# Designing a nanobody against a CAMTA IPT/TIG domain

The target is the IPT/TIG domain of calmodulin-binding transcription activator homolog 1 from Caenorhabditis elegans.

Target sequence: EMTPSSSSLKGGQKMLVVGGYYRKGHEYKISFGRGRMMPAVLIHAGVLSCVIPPSAKPEVVQIRVFCNGQAISTASEFTYE

Starting nanobody, numbered sequentially along its chain: QVQLVETGGGSVQAGDSLTLSCAASERLINATFMGWYRQVPGKEREPVAALMRRSGRTNYADSVEGRFTISRDNAKNTMYLRMSSLKPEDTAVYYCAAYEFDSRGELYSYWGQGTQVTVSS

Predicted structure:
């Protein structure tokens, strides 16, 4: 579960990614398509938070969660409008 | 401004049950998620249980999964943590918290004052 699942091109707002078993003491990052890796913080049981990066154009990108450099989620769609 | 007040803490024996309540002064309908943390003196506050408002999804820390249940009653504007099969390691101050996005997309949080739970062996 992601909230929100869309953003304006400016980004800068927070996003939550819910549903994984996330452990304290691990490094989490969230990728927004290719090349945009955003640091993520574990803020509650099963809840990661990150800042939405900007995009140059309206597009749909795939979101993936990484733990200590390893992908731990399947891709989910995120829309820039 | 939303105020959160925890009740239901106390001293119990290992294996007992307790239910904590978190009453809000205003409706929490705009909260994105809410939940419980706990803190042992000298240690960092740790997440216990979270409830997602829109989906109703619940998430639990590994140490409490299967023993604790988070729920809410929107009519009473109250969130609950039912704790069963309590262990001495569950001893902590329990805090409720609610999170919402503000108009700029920042995540804003509200916290209660905490309620002590003590579990003796």
């Amino acid at each position: 579960e992601m909230t929100p699942s869309s953003s304006s091109l400016k980004g800068g707002q927070k996003m939550l990614v819910v549903g994984g078993y996330y452990r304290k003491g691990h490094e989490y990052k969230i990728s927004f398509g290719r090349g945009r890796m955003m640091p993520a913080v574990l803020i509650h049981a099963g809840v990661l938070s990150c800042v939405i990066p900007p995009s140059a154009k309206p597009e749909v990108v795939q979101i993936r969660v990484f733990c200590n450099g390893q992908a731990i989620s399947t891709a989910s769609e995120f829309t820039y409008e | 401004q939303v105020q959160l007040v925890e009740t239901g803490g106390g001293s119990v024996q290992a294996g007992d049950s307790l239910t904590l309540s978190c009453a809000a002064s205003e409706r929490l309908i705009n909260a994105t998620f809410m939940g419980w943390y706990r803190q042992v003196p000298g240690k960092e506050r740790e997440p216990v249980a979270a409830l997602m408002r829109r989906s109703g999804r619940t998430n639990y820390a590994d140490s409490v999964e299967g023993r604790f249940t988070i729920s809410r009653d929107n009519a009473k504007n109250t969130m609950y943590l039912r704790m069963s099969s309590l262990k001495p390691e569950d001893t902590a101050v329990y805090y409720c918290a609610a999170y919402e996005f503000d108009s700029r997309g920042e995540l804003y949080s509200y916290w209660g004052q905490g309620t002590q739970v003590t579990v003796s062996s």

All structures and outcomes here are computed predictions, untested by experiment.

## CDR3 and CDR1 positions

The first step is L107Y, whose predicted affinity is far below that of the baseline, the best design so far. In CDR3, L107 only grazes target K14, L16 and I43. Tyrosine yields no reliable binding pose, perhaps because this spot cannot accommodate a rigid ring.

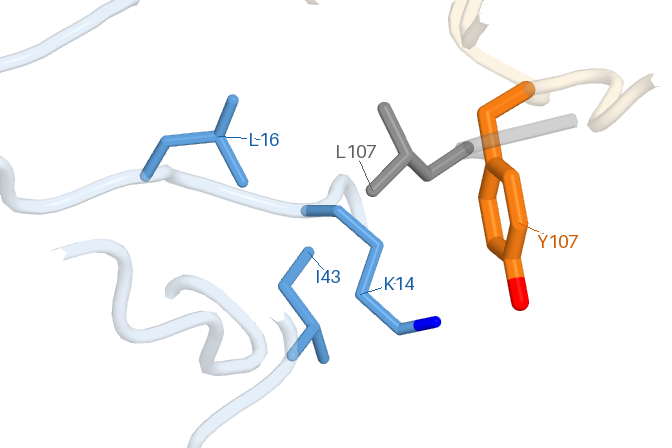
L107Y overlaid on the baseline pose near target K14, L16 and I43, with the old side chain gray, the new one orange and target residues blue. Each close-up shows one of several predicted models, with close polar atoms joined by dashes; the text goes by what most predictions agree on, which may be fewer bonds.

The model indicates that G35N weakens the interface. This CDR1 glycine lightly touches target H44, and the variant cannot be placed with confidence. Glycine may leave room that a side chain would crowd.

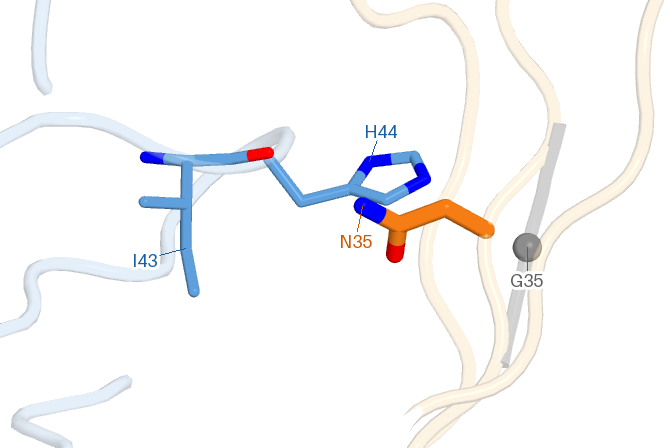
G35N overlaid on the baseline pose near target I43 and H44.

According to the prediction, F33I/R57G binds far worse than the baseline. F33 in CDR1 rests against target L16, I43, H44 and V47, while R57 in CDR2 hydrogen-bonds to the backbone of target G19. The variant has no dependable pose, and the effects of its two mutations cannot be separated.

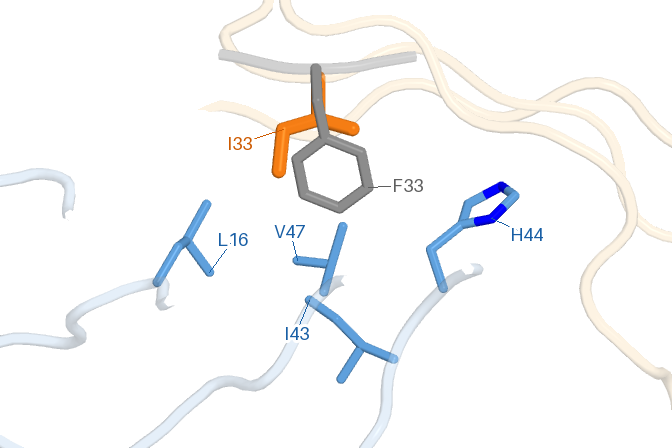
F33I overlaid on the baseline pose near target L16, I43, H44 and V47.

The F33L variant is expected to bind more tightly and becomes the baseline. Leucine gives up the contact with target L16 but keeps I43, H44 and V47. This largely nonpolar patch evidently needs no aromatic partner, and a smaller, more flexible side chain may fit it more comfortably.

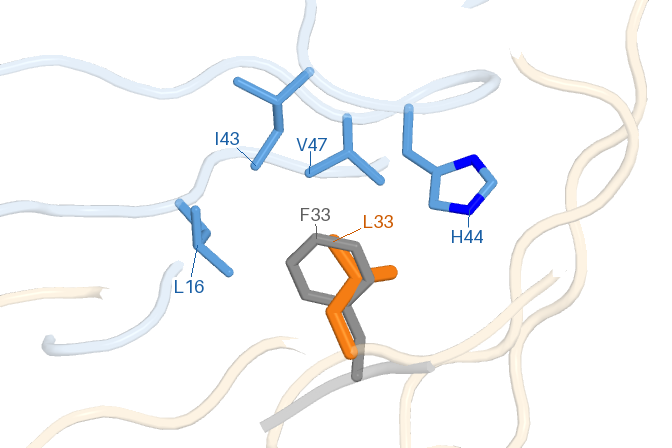
F33L beside target L16, I43, H44 and V47.

## CDR2 and CDR3 along the target strands

M52Y/S55K/G105E is predicted to lower affinity sharply. In the baseline, M52 leans on target V18, S55 hydrogen-bonds to target E1, and G105 shares a backbone hydrogen bond with target K14. The new charges might seem to complement E1 and K14, yet no credible pose emerges. All three side chains grow, so crowding is plausible.

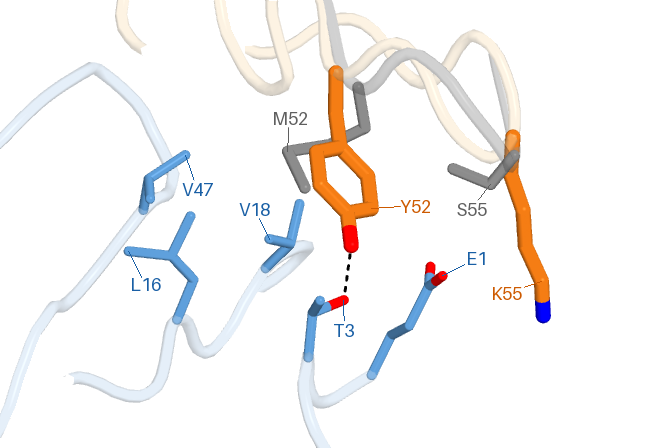
M52Y/S55K beside target E1, T3, L16, V18 and V47.

Carrying S55H, the binder forms a weaker predicted interaction. The hydrogen bond to target E1 gives way to a glancing contact. Histidine can also donate a hydrogen bond, but the short serine hydroxyl appears better placed to do so.

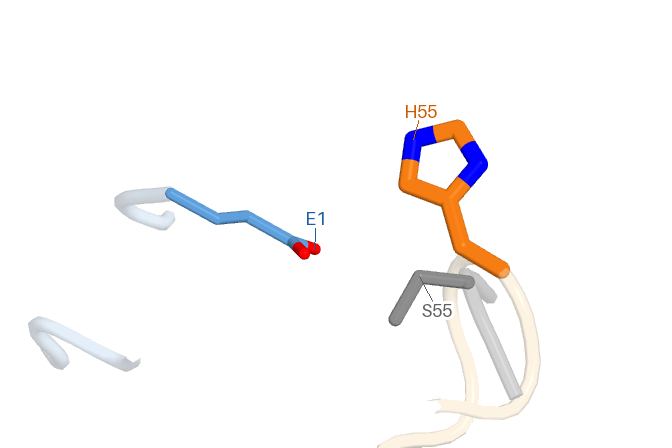
S55H beside target E1.

For L107M, computed affinity is lower than the baseline's. L107 now lies against target K14 and L16, whereas methionine keeps K14 and trades L16 for I43. Both residues are hydrophobic, so leucine's compact, branched shape may be what suits this site.

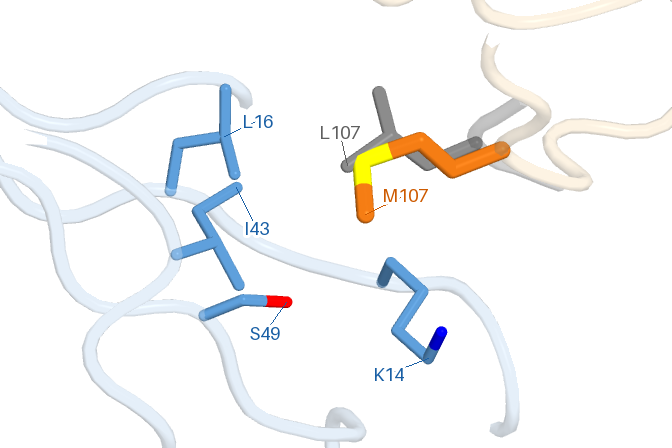
L107M beside target K14, L16, I43 and S49.

Modelling suggests that N59G loosens the interface. In CDR2, N59 covers the target loop at A45 and G46, but glycine only brushes A45. Removing the side chain probably leaves these small target residues without a close partner.

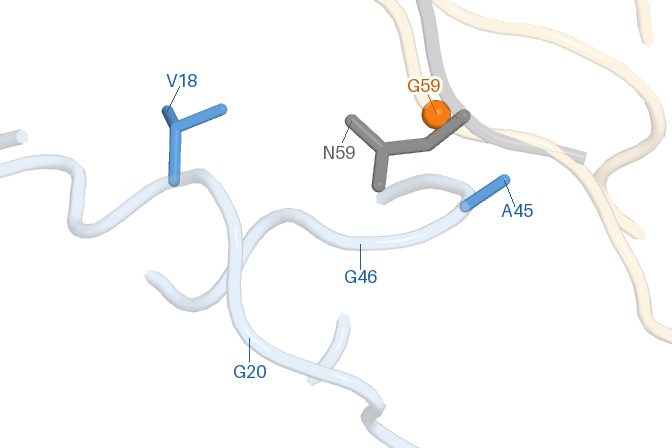
N59G beside target V18, G20, A45 and G46.

E106Q/Y108L, in CDR3, is predicted to bind better and is adopted as the baseline. E106 has already lost its starting salt bridge to target K14 and holds no lasting contact. Q106 hydrogen-bonds to the backbone of target G12, plausibly because its amide can donate where a carboxylate cannot. Position 108 makes no steady target contact either way. The new bond is an attractive explanation, but neither mutation is tested alone.

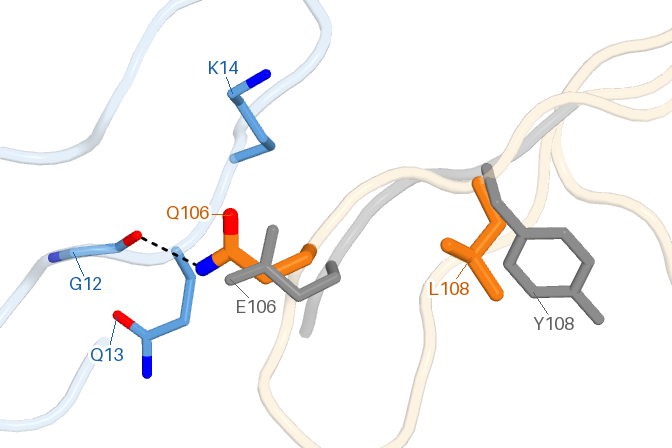
E106Q/Y108L beside target G12, Q13 and K14.

## Loop contacts and the interface rim

The R57N variant is expected to bind about as well as the baseline, which stays unchanged. Arginine contacts target V18 and hydrogen-bonds to the G19 backbone, while the shorter asparagine bonds to target E1 instead. One polar anchor seems to compensate for the other.

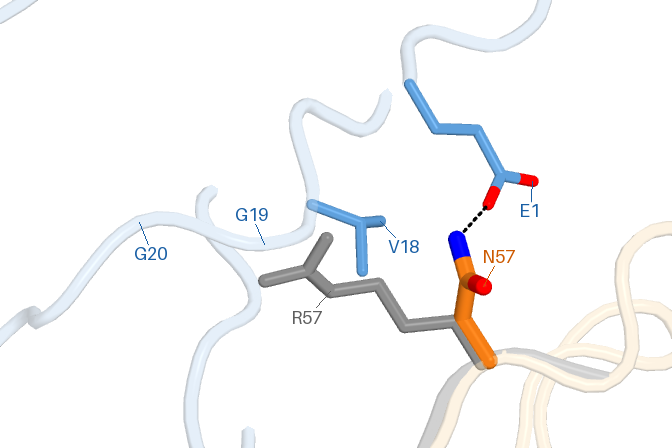
R57N beside target E1, V18, G19 and G20.

I29R is predicted to preserve affinity and is not carried forward. Neither side chain at this CDR1 position steadily touches the target, which may explain why exchanging a hydrophobic group for a charge matters so little.

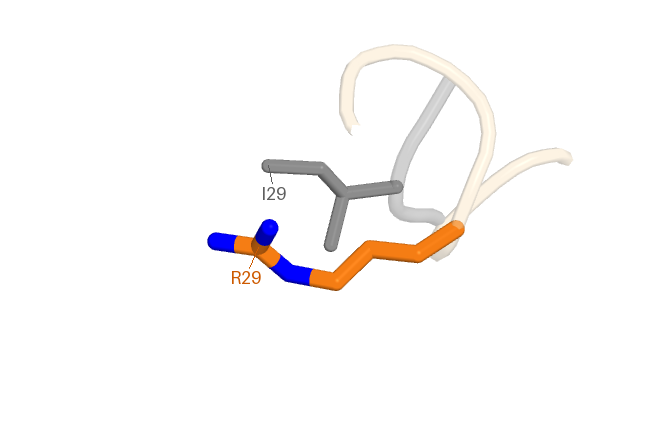
I29R, with no target residue close enough to be drawn.

With Q106V/L107R, the modelled interaction is much weaker. No trustworthy pose replaces the Q106 bond to target G12 and the L107 contact with target K14. Valine has no side-chain hydrogen-bond donor, and arginine would bring a positive charge near that lysine. Either could contribute.

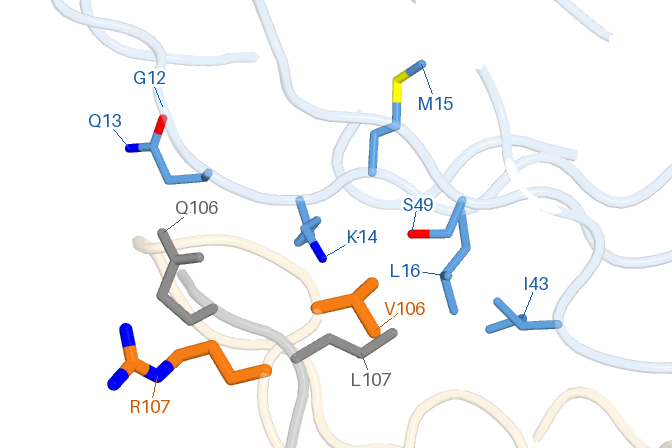
Q106V/L107R overlaid on the baseline pose near target G12, Q13, K14, L16 and I43.

For R104N/G105Y, predicted affinity falls far below the baseline's. In CDR3, N104 loses arginine's faint contact with target Q13, but Y105 lies against Q13 and retains the backbone bond to target K14. These contacts do not explain the drop. The loop may depend on glycine's conformational freedom, although position 105 is never changed alone.

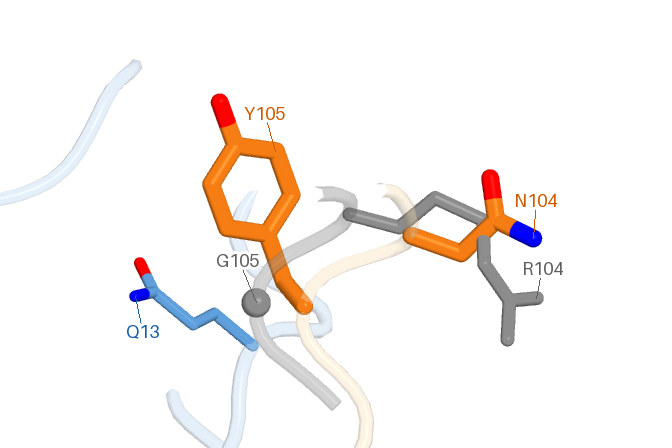
R104N/G105Y beside target Q13.

## CDR1 and CDR2 around the target loops

In the model, A31L/R53T/R57N strengthens the interface, and it becomes the baseline. N57 again exchanges target V18 and G19 for a hydrogen bond to E1, and binder A50 gains a contact with target A45. Positions 31 and 53 have no steady target contact before or after. Since R57N alone is neutral, the gain presumably involves one or both of them, perhaps through loop shape.

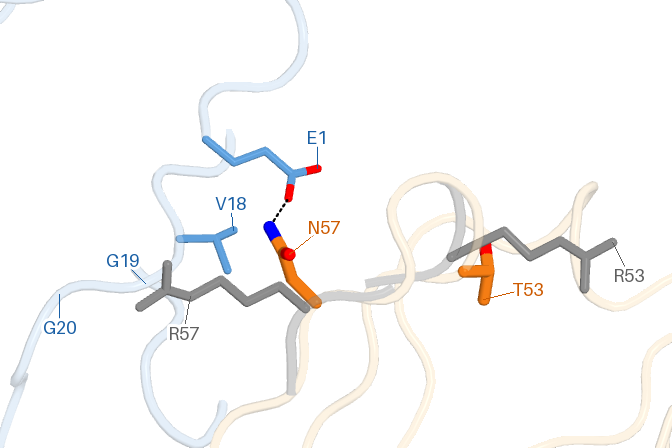
R53T/R57N beside target E1, V18, G19 and G20.

According to the prediction, N59Y/F101P binds far worse. N59 sits on target A45 and G46, and F101 in CDR3 spans target T3, K14 and L16. The variant has no well-defined pose. Tyrosine may crowd the target loop, while proline removes a broad aromatic surface and constrains the binder's backbone.

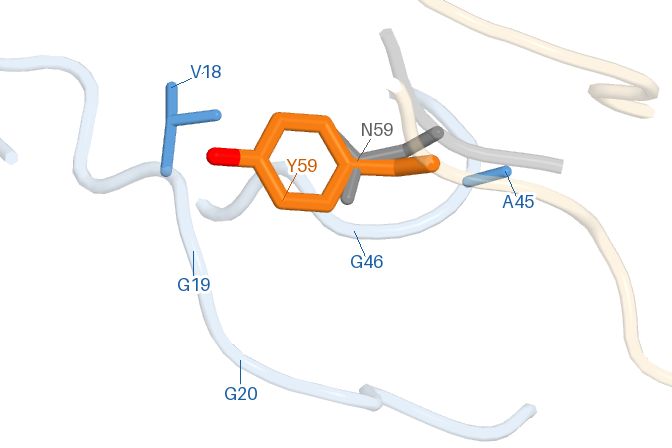
N59Y beside target V18, G19, G20, A45 and G46.

The G35S/M52V variant is expected to bind much less tightly. S35 loses glycine's light touch on target H44, and V52 merely grazes target T3 where methionine reaches E1 and V18. The binder shifts: its L33 leaves target H44 and V47 for V18, its Y37 hydrogen bond moves from the target I43 backbone to that of A45, and its N59 meets target G19. Added bulk at 35, lost reach at 52, or both may unseat it.

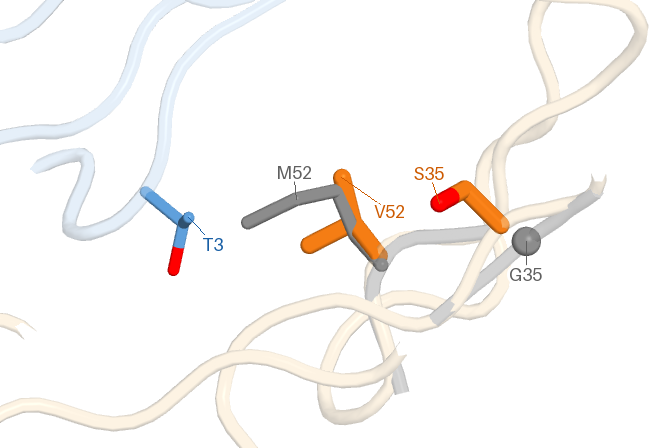
G35S/M52V near target T3, with the previous binder overlaid on the new pose.

## What the target wants from a binder

The best design carries A31L/F33L/R53T/R57N/E106Q/Y108L. It has a confidently modelled interface and is predicted to bind far better than the starting nanobody.

Final sequence: QVQLVETGGGSVQAGDSLTLSCAASERLINLTLMGWYRQVPGKEREPVAALMTRSGNTNYADSVEGRFTISRDNAKNTMYLRMSSLKPEDTAVYYCAAYEFDSRGQLLSYWGQGTQVTVSS

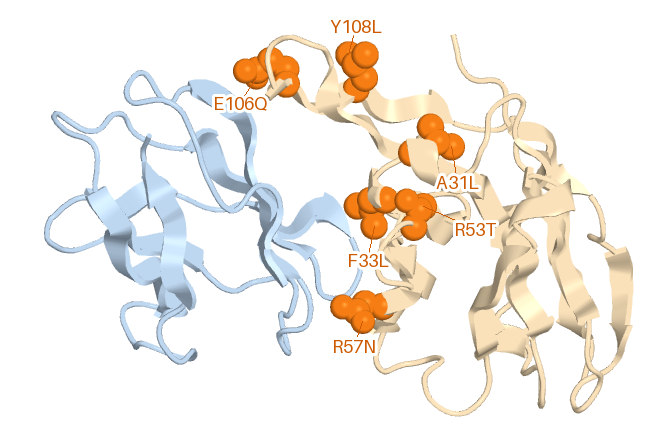
The final complex, with the target pale blue, the binder pale orange and side chains that differ from the start as orange spheres.

The predictions favor a close fit around target H44, supplied by binder L33, Y37, P47 and A50, with Y37 also bonding to the target I43 backbone. Leucine is preferred to phenylalanine at 33, and glycine is the safest choice at 35. Nearby, binder D62 bonds to target Y21 and forms a salt bridge with R23, though it is never varied.

In CDR2, the predictions favor a small hydrogen-bond donor at 55 for target E1 and a modest side chain at 59 over target A45 and G46. Position 57 accepts arginine or asparagine. In CDR3, glycine at 105, an amide at 106 and leucine at 107 line the target from G12 to K14. Binder M52 and F101 provide long or broad nonpolar surfaces, although support for them, as for G105 and Q106, comes only from combined mutations.

The changes to avoid are added bulk at 35, 55 or 107, loss of the side chain at 59, and reliance on charge pairing without regard to fit.